# Fitting a minibinder to a Treponema acyltransferase

How do you cover a greasy patch of protein when there are positive charges right beside it? That was the problem posed by this site on a Treponema acyltransferase. Its helices offered aromatic and aliphatic side chains, a loop ran between them, and arginine and lysine stood along one side. A binder had to bury the nonpolar surface while giving the polar groups suitable partners.

The target sequence: MFITFKRFILNRWLDLLPSSCFGYRRFILKMMNVKISKNAKVNSGFRIYGPGKIEIKDNAWIGQNVHIYTGGFVNVTICENVQVGPETIFNCLTHQVGSKDDRAGECIHHDLTVGKGTWIGCRSTILCSKIGSGCVIGAGSVVLEDVPENKLAAGNPAAVKKSYRK

The starting design, an 88-residue minibinder: SGFLKGMTAEELIDWLKNYDDFDDVDFSDDLEDQLRELYDAVEDYAENGLDGFQDLYDVFRELFDLNADNEDVQSILGIIFTLGVDFN

Backbone model:
Amino acid sequence: MFITFKRFILNRWLDLLPSSCFGYRRFILKMMNVKISKNAKVNSGFRIYGPGKIEIKDNAWIGQNVHIYTGGFVNVTICENVQVGPETIFNCLTHQVGSKDDRAGECIHHDLTVGKGTWIGCRSTILCSKIGSGCVIGAGSVVLEDVPENKLAAGNPAAVKKSYRK
Amino acid sequence: SGFLKGMTAEELIDWLKNYDDFDDVDFSDDLEDQLRELYDAVEDYAENGLDGFQDLYDVFRELFDLNADNEDVQSILGIIFTLGVDFN
Repeated sequence: MFITFKRFILNRWLDLLPSSCFGYRRFILKMMNVKISKNAKVNSGFRIYGPGKIEIKDNAWIGQNVHIYTGGFVNVTICENVQVGPETIFNCLTHQVGSKDDRAGECIHHDLTVGKGTWIGCRSTILCSKIGSGCVIGAGSVVLEDVPENKLAAGNPAAVKKSYRK
Repeated sequence: SGFLKGMTAEELIDWLKNYDDFDDVDFSDDLEDQLRELYDAVEDYAENGLDGFQDLYDVFRELFDLNADNEDVQSILGIIFTLGVDFN
């Protein structure tokens, strides 16, 4: 069974049990070939699309209704102690801007790393390849560019608003 | 899959006891009896197809509700149910 199809089927089972049944959800995610720490907590509504490799590390917290869109050869890493606010979307797929007749041109995709300790506010859209460690992403942000470590970034498009001490 | 064809109830319970996520769960005699009951319902479903599904669901729901105060046990029950339904 191709991993994309297996994920399509298993996305239906992710919400069989209440959100507090984190062990069940981690089990289903492992069946979807997600590498996930036993200390990570993934809430209900989580969805994975595409065949990308996903790792969710120690004490990560994934809020409700978080979606990850991947493509072939994509690696997504949610590092230790990351908190992802509800309804955040990670999209590792895009297109080159094409001609006036076909604006969605060649499909391209990229990796994603969210560095340890980062807090992503709810309803954020993450389109960059890297958010550094120790960041805060303001709620409702559209993050187009990589964010260096220890920054507050917010807005649409997101911009660095300040730096935090290490 | 072959999950149920390759495992007895005791083998499944032993696997669950050694599954890292549930190493803090107390597998009391009562819990193991509940897991065997659900396993038996899964086997009956596998033999009878859709005609047996309602009985499997009823057993699962009853055991799930009996363990309302223990999300790890509820997770274990869900794993057995999902494997029984999805991979047969």

Everything you will see here, structures and changes in binding alike, came from computation rather than experiment.

At the start, the binder's fourth helix lay across target W13, Y24 and F27, while its loop after the first helix presented aspartates to target R26, K30 and K38. Each candidate was made from the best design so far and compared with it.

## S to N at position 75

The outcome of S to N at position 75 was a predicted destabilization of the complex. Binder S75, in the fourth helix, had rested against target G23 and Y24 and hydrogen-bonded to the Y24 backbone. Asparagine kept all of that and reached target C21. Elsewhere, binder E71 gained a hydrogen bond to target S20 and binder F87 met target L10, but binder F22 lost target G23.

So added contacts were no guarantee. Perhaps the larger amide nudged the neighboring loop out of place. Serine stayed.

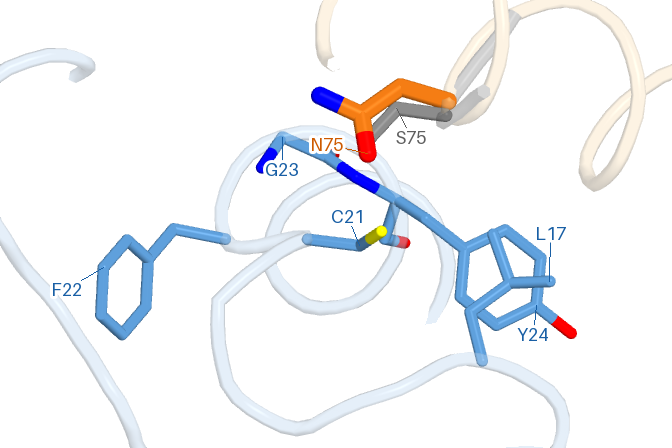
S to N at binder position 75 near target C21, G23 and Y24, with the old side chain gray, the new one orange and target residues blue. Throughout, dashed lines are the polar contacts of just the one model drawn; the description keeps to bonds found in a majority of the models.

## D to E at position 21, E to M at 71, G to M at 78

This candidate was flagged as probably far looser in predicted binding than the best design so far. Binder D21, in the acidic loop, had formed salt bridges with target R26 and K30. In the fourth helix, E71 had touched target S20, and G78 had grazed target L16, L17 and Y24.

The mutant could not be placed reliably on the target, so its new contacts were unknown. Glutamate preserves charge but changes reach, and methionine needs room that glycine does not. Either could have mattered, and all three mutations were dropped.

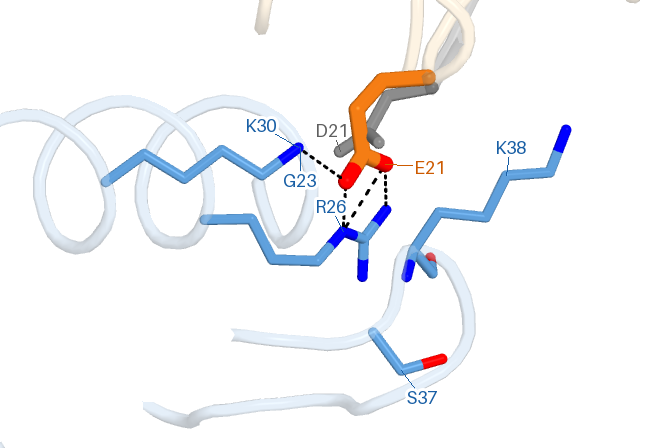
D to E at binder position 21, with target R26, K30 and K38.

## D to V at position 21, S to N at 75

With these two mutations, predicted binding was greatly diminished. No dependable arrangement of the complex emerged. Asparagine at 75 had already been unfavorable alone, though less severely. Valine also removed the carboxylate that paired with target R26 and K30, which plausibly explains the further loss. Neither was kept.

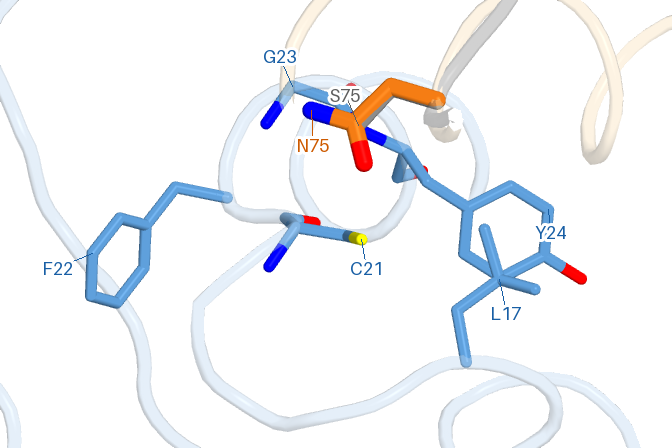
S to N at binder position 75, laid onto the earlier design's pose, with target C21, G23 and Y24.

## S to I at position 75, G to W at 78

Here the outcome was a strongly destabilized complex in the prediction. Both binder positions had held small residues on the helix face approaching target Y24. Isoleucine has no hydroxyl to offer that residue's backbone, and tryptophan puts a large ring where there was only a hydrogen. Crowding seemed likely, but the model gave no trustworthy placement to confirm it. Both mutations were discarded.

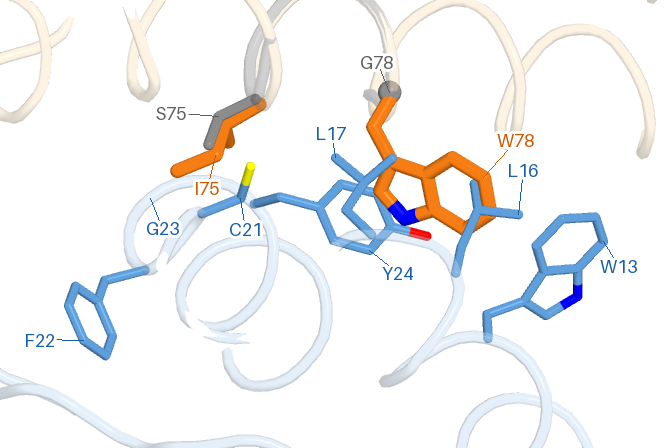
S to I at binder position 75 and G to W at 78, laid onto the earlier design's pose, with target L16, L17, G23 and Y24.

## D to E at position 20

D to E at position 20 was probably indistinguishable in predicted binding from the best design so far. Binder D20, in the acidic loop, had only brushed target K38. The longer glutamate made fuller contact, and binder F87 picked up target L10. No salt bridge appeared at position 20, however, and an exposed contact with a flexible lysine may be worth little. Aspartate remained.

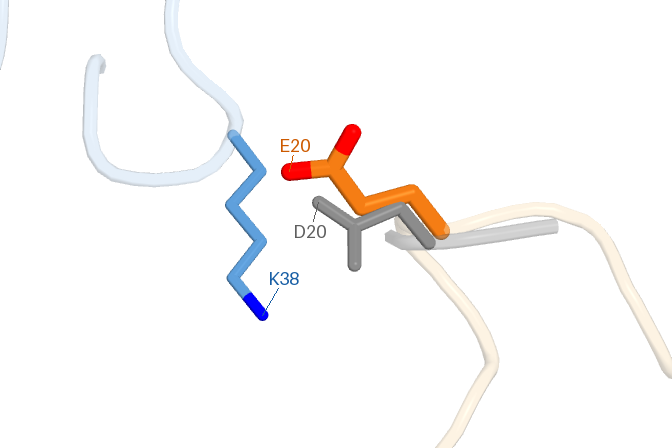
D to E at binder position 20, beside target K38.

## Y to M at position 19, F to L at 22, L to I at 83

For this triple mutant, computed binding was sharply diminished. Binder Y19 had done two jobs, leaning on target F27 and hydrogen-bonding to target K30. Its loop neighbor F22 had covered target G23, and L83, in the fourth helix, had also met target F27.

The replacements were all hydrophobic, but they removed two rings and a hydroxyl and moved a branch point. With the binding geometry left uncertain, the loss could not be assigned to any one of them. None was carried forward.

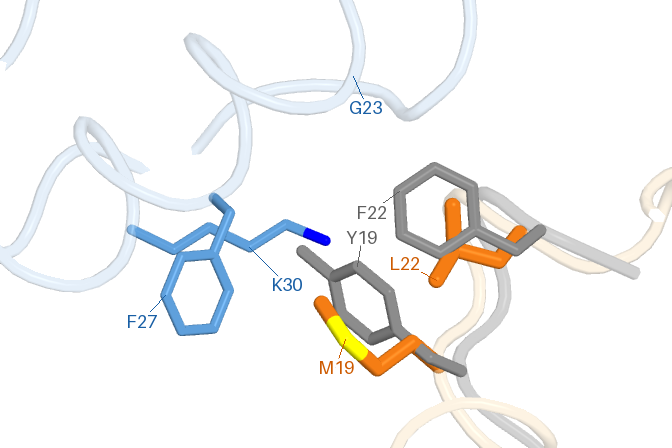
Y to M at binder position 19 and F to L at 22, with target G23, F27 and K30.

## F to Y at position 22, S to I at 75

This pair was predicted to destabilize the complex severely. Binder F22 and S75 had both contacted target G23, so the mutations converged on one spot. Tyrosine added a hydroxyl that would need a partner, while isoleucine removed one that had a partner already. The complex no longer settled into a credible arrangement, and tyrosine's own effect remained unknown. Both were set aside.

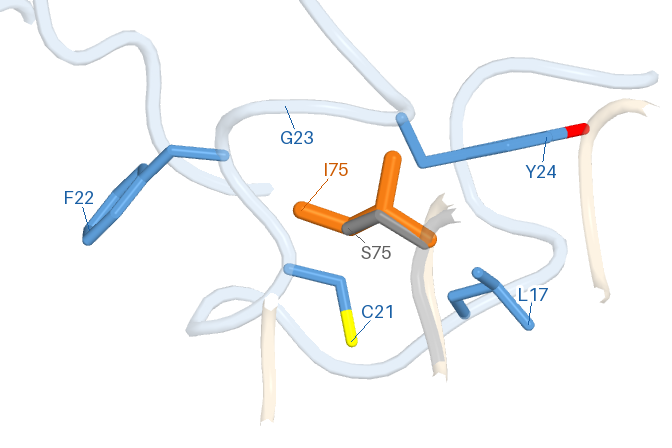
S to I at binder position 75, laid onto the earlier design's pose, with target C21, G23 and Y24.

## E to Y at position 71

E to Y at position 71 came out as probably tighter in the prediction than the best design so far. Binder E71, early in the fourth helix, had touched only target S20. Tyrosine kept that contact and extended to target C21. A broad ring probably suited this uncharged stretch of target loop better than a carboxylate, which is costly to pull out of water. Y71 was carried forward.

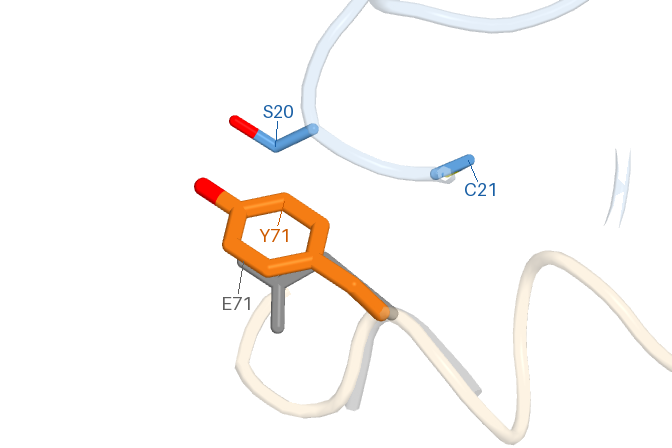
E to Y at binder position 71, with target S20 and C21.

## Y to L at position 19, D to Q at 21, I to M at 79

In this mutant, modelled binding was heavily diminished. Leucine could not supply binder Y19's hydrogen bond to target K30, and neutral glutamine could not reproduce D21's salt bridges to target R26 and K30. Methionine replaced I79, which had nestled against target Y24 and F27 from the fourth helix.

Taking two partners away from the same lysine was a plausible cause, though the new contacts were unresolved and no mutation was isolated. The design stayed as it was.

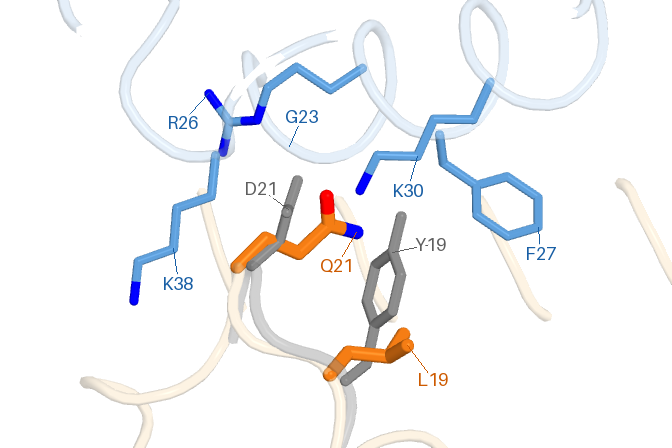
D to Q at binder position 21 and Y to L at 19, laid onto the earlier design's pose, with target R26, F27 and K30.

## F to L at position 22

The predicted outcome of F to L at position 22 was a large destabilization. Binder F22 had contacted just target G23, yet with leucine the model lost any firm placement of the binder. Glycine leaves backbone exposed, and a flat ring may cover it in a way that branched leucine cannot. The ring may also have braced the acidic loop.

Notice that this mutation alone could have accounted for the earlier loss when it accompanied changes at 19 and 83. Phenylalanine stayed.

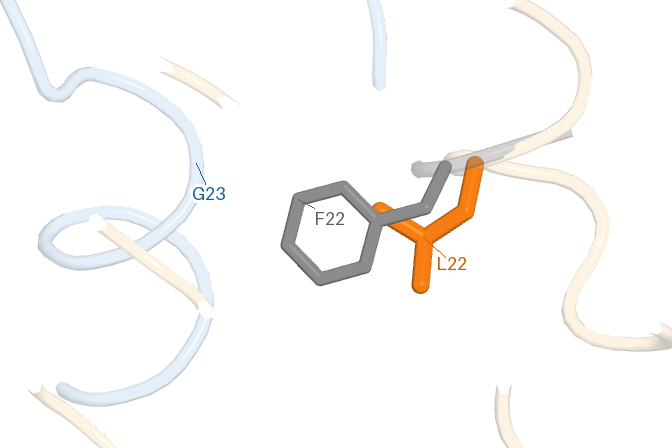
F to L at binder position 22, laid onto the earlier design's pose, with target G23.

## G to A at position 52, D to V at 86

With these two mutations, predicted binding was probably tighter than for the best design so far. Binder position 52, in the third helix, had no persistent target contact before or after. At the end of the fourth helix, D86 had touched target W13 and hydrogen-bonded to it. Valine gave up the bond but kept the contact, and binder D20 now engaged target K38.

A nonpolar neighbor may have suited the indole better, and alanine may have steadied its helix. The credit could not be divided, and both mutations were kept.

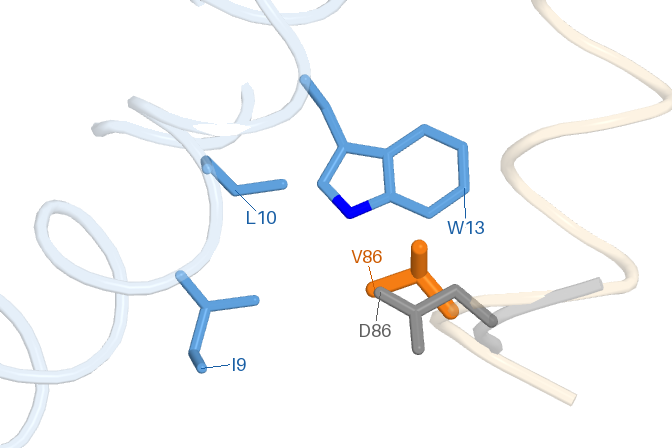
D to V at binder position 86, with target I9, L10 and W13.

## S to W at position 75

With S to W at position 75, predicted binding was drastically diminished. Serine had fitted against target G23 and Y24 and bonded to the Y24 backbone, whereas the tryptophan mutant yielded no convincing complex. Together with the asparagine result, this suggested a space too tight for larger side chains. Serine was retained.

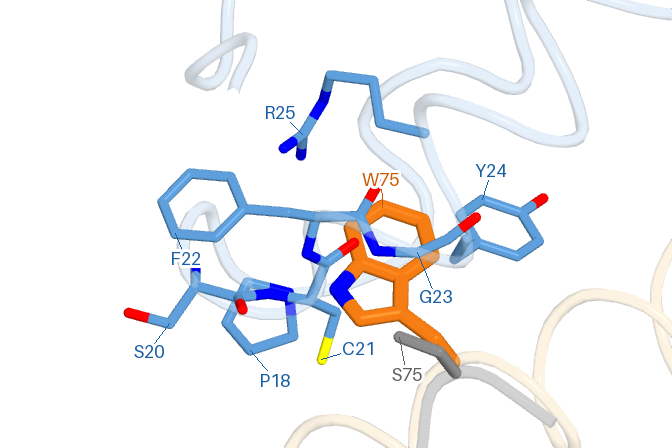
S to W at binder position 75, laid onto the earlier design's pose, with target C21, G23 and Y24.

## L to F at position 16, S to D at 28, F to L at 64

This combination was predicted to stabilize the complex. Binder positions 16, in the first helix, and 28, in a loop, made no lasting target contact in either form. In the third helix, F64 had touched target L17 and P18, and leucine kept only L17.

Meanwhile, binder F60 reached target L16, binder Q74 met target C21, and binder T82 met target I28. The helices may have seated a little differently, though I cannot tell you which mutation was responsible. All three went forward.

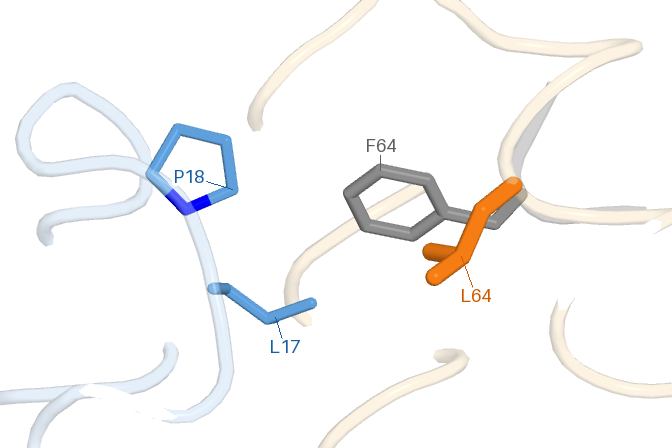
F to L at binder position 64, with target L17 and P18.

## W to F at position 15, Y to F at 19, S to V at 75

This candidate was flagged as probably much looser in predicted binding than the best design so far. Binder W15, in the first helix, and Y19 had both lain against target F27. Phenylalanine shrank the first ring and removed the hydroxyl that the second had offered target K30. Valine removed the hydroxyl that had served the target Y24 backbone.

Each change looked modest, but together they left the binder without a reliable position, and their separate costs were unknown. None was adopted.

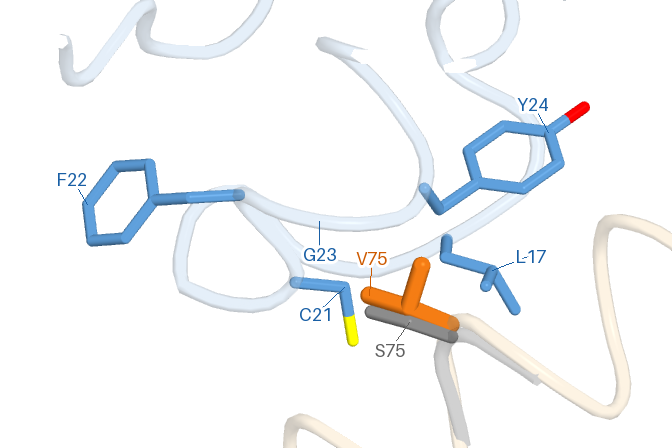
S to V at binder position 75, laid onto the earlier design's pose, with target C21, G23 and Y24.

## D to G at position 20

With D to G at position 20, predicted binding was essentially preserved. The binder's contact with target K38 dwindled to a graze, and binder L83 lost target M31. Since neither lengthening nor removing this side chain had mattered much, it probably contributed little. Aspartate was left in place.

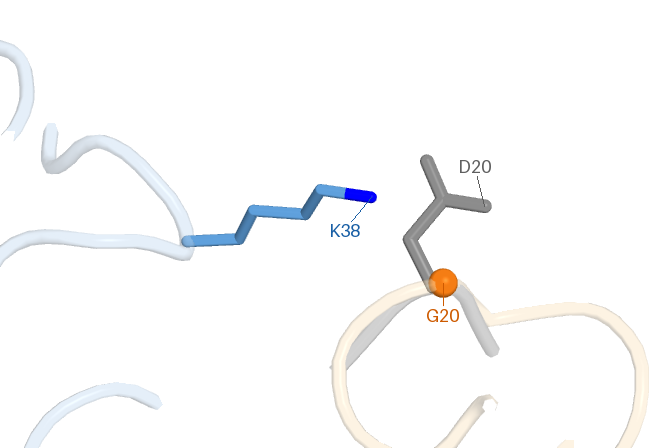
D to G at binder position 20, beside target K38.

## T to S at position 82, L to F at 83

The outcome of this pair was a less stable predicted complex. Binder T82, in the fourth helix, had touched target W13 and I28 and hydrogen-bonded to target Y24. Serine kept only the W13 contact, despite still having a hydroxyl. Phenylalanine at 83 met the same target residues as leucine, F27 and M31.

Threonine's methyl may have both filled space and oriented the hydroxyl, although a cost from the larger ring could not be excluded. Both mutations were rejected.

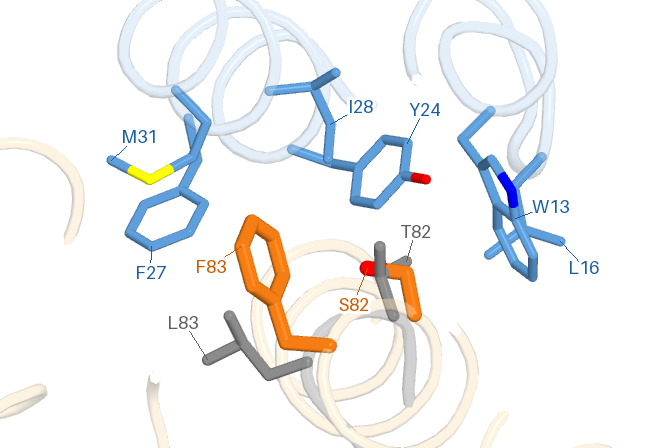
T to S at binder position 82 and L to F at 83, with target W13, Y24, F27, I28 and M31.

## What this target wants from a binder

The best design overall came from the candidate with mutations at 16, 28 and 64. It carried F16, D28, A52, L64, Y71 and V86, and it was predicted to bind far better than the start, with a confidently modelled interface.

The final sequence: SGFLKGMTAEELIDWFKNYDDFDDVDFDDDLEDQLRELYDAVEDYAENGLDAFQDLYDVFRELLDLNADNYDVQSILGIIFTLGVVFN

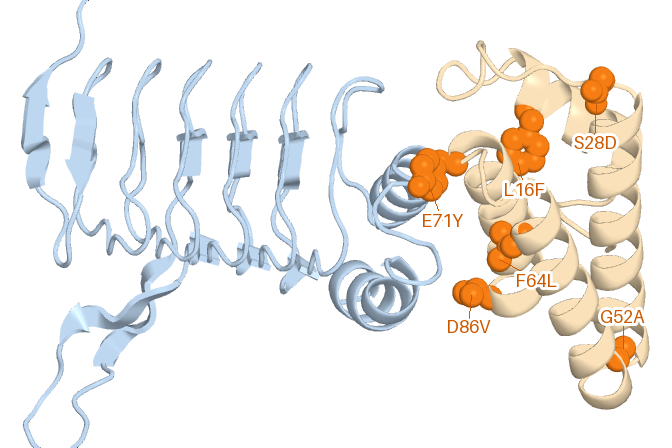
The whole final complex, with the target pale blue, the binder pale orange and the side chains that differ from the start as orange spheres.

The predictions favored a largely nonpolar fourth helix, with binder I79, F81, L83, V85 and V86, followed by F87, covering the surface around target W13, F27 and M31. Binder F60 and L64 extended that cover to target L16 and L17. Within the fourth helix, they favored a small hydroxyl at 75 for the target Y24 backbone and, less certainly, threonine at 82 for the Y24 side chain.

The clearest single-mutation lessons were tyrosine at binder position 71, against target S20 and C21, and phenylalanine at 22, over target G23. Toward the basic edge, the favored designs kept binder D21 for target R26 and K30, D23 for target K38, and W15 and Y19 beside target F27. That evidence was weaker, because positions 15, 19 and 21 changed only in combinations and 23 never changed. Position 20 was tolerant.

Finally, the predictions argued against enlarging binder S75 or swapping F22 for leucine. More tentatively, they discouraged adding bulk at G78 or taking away the binder's partners for target R26 and K30.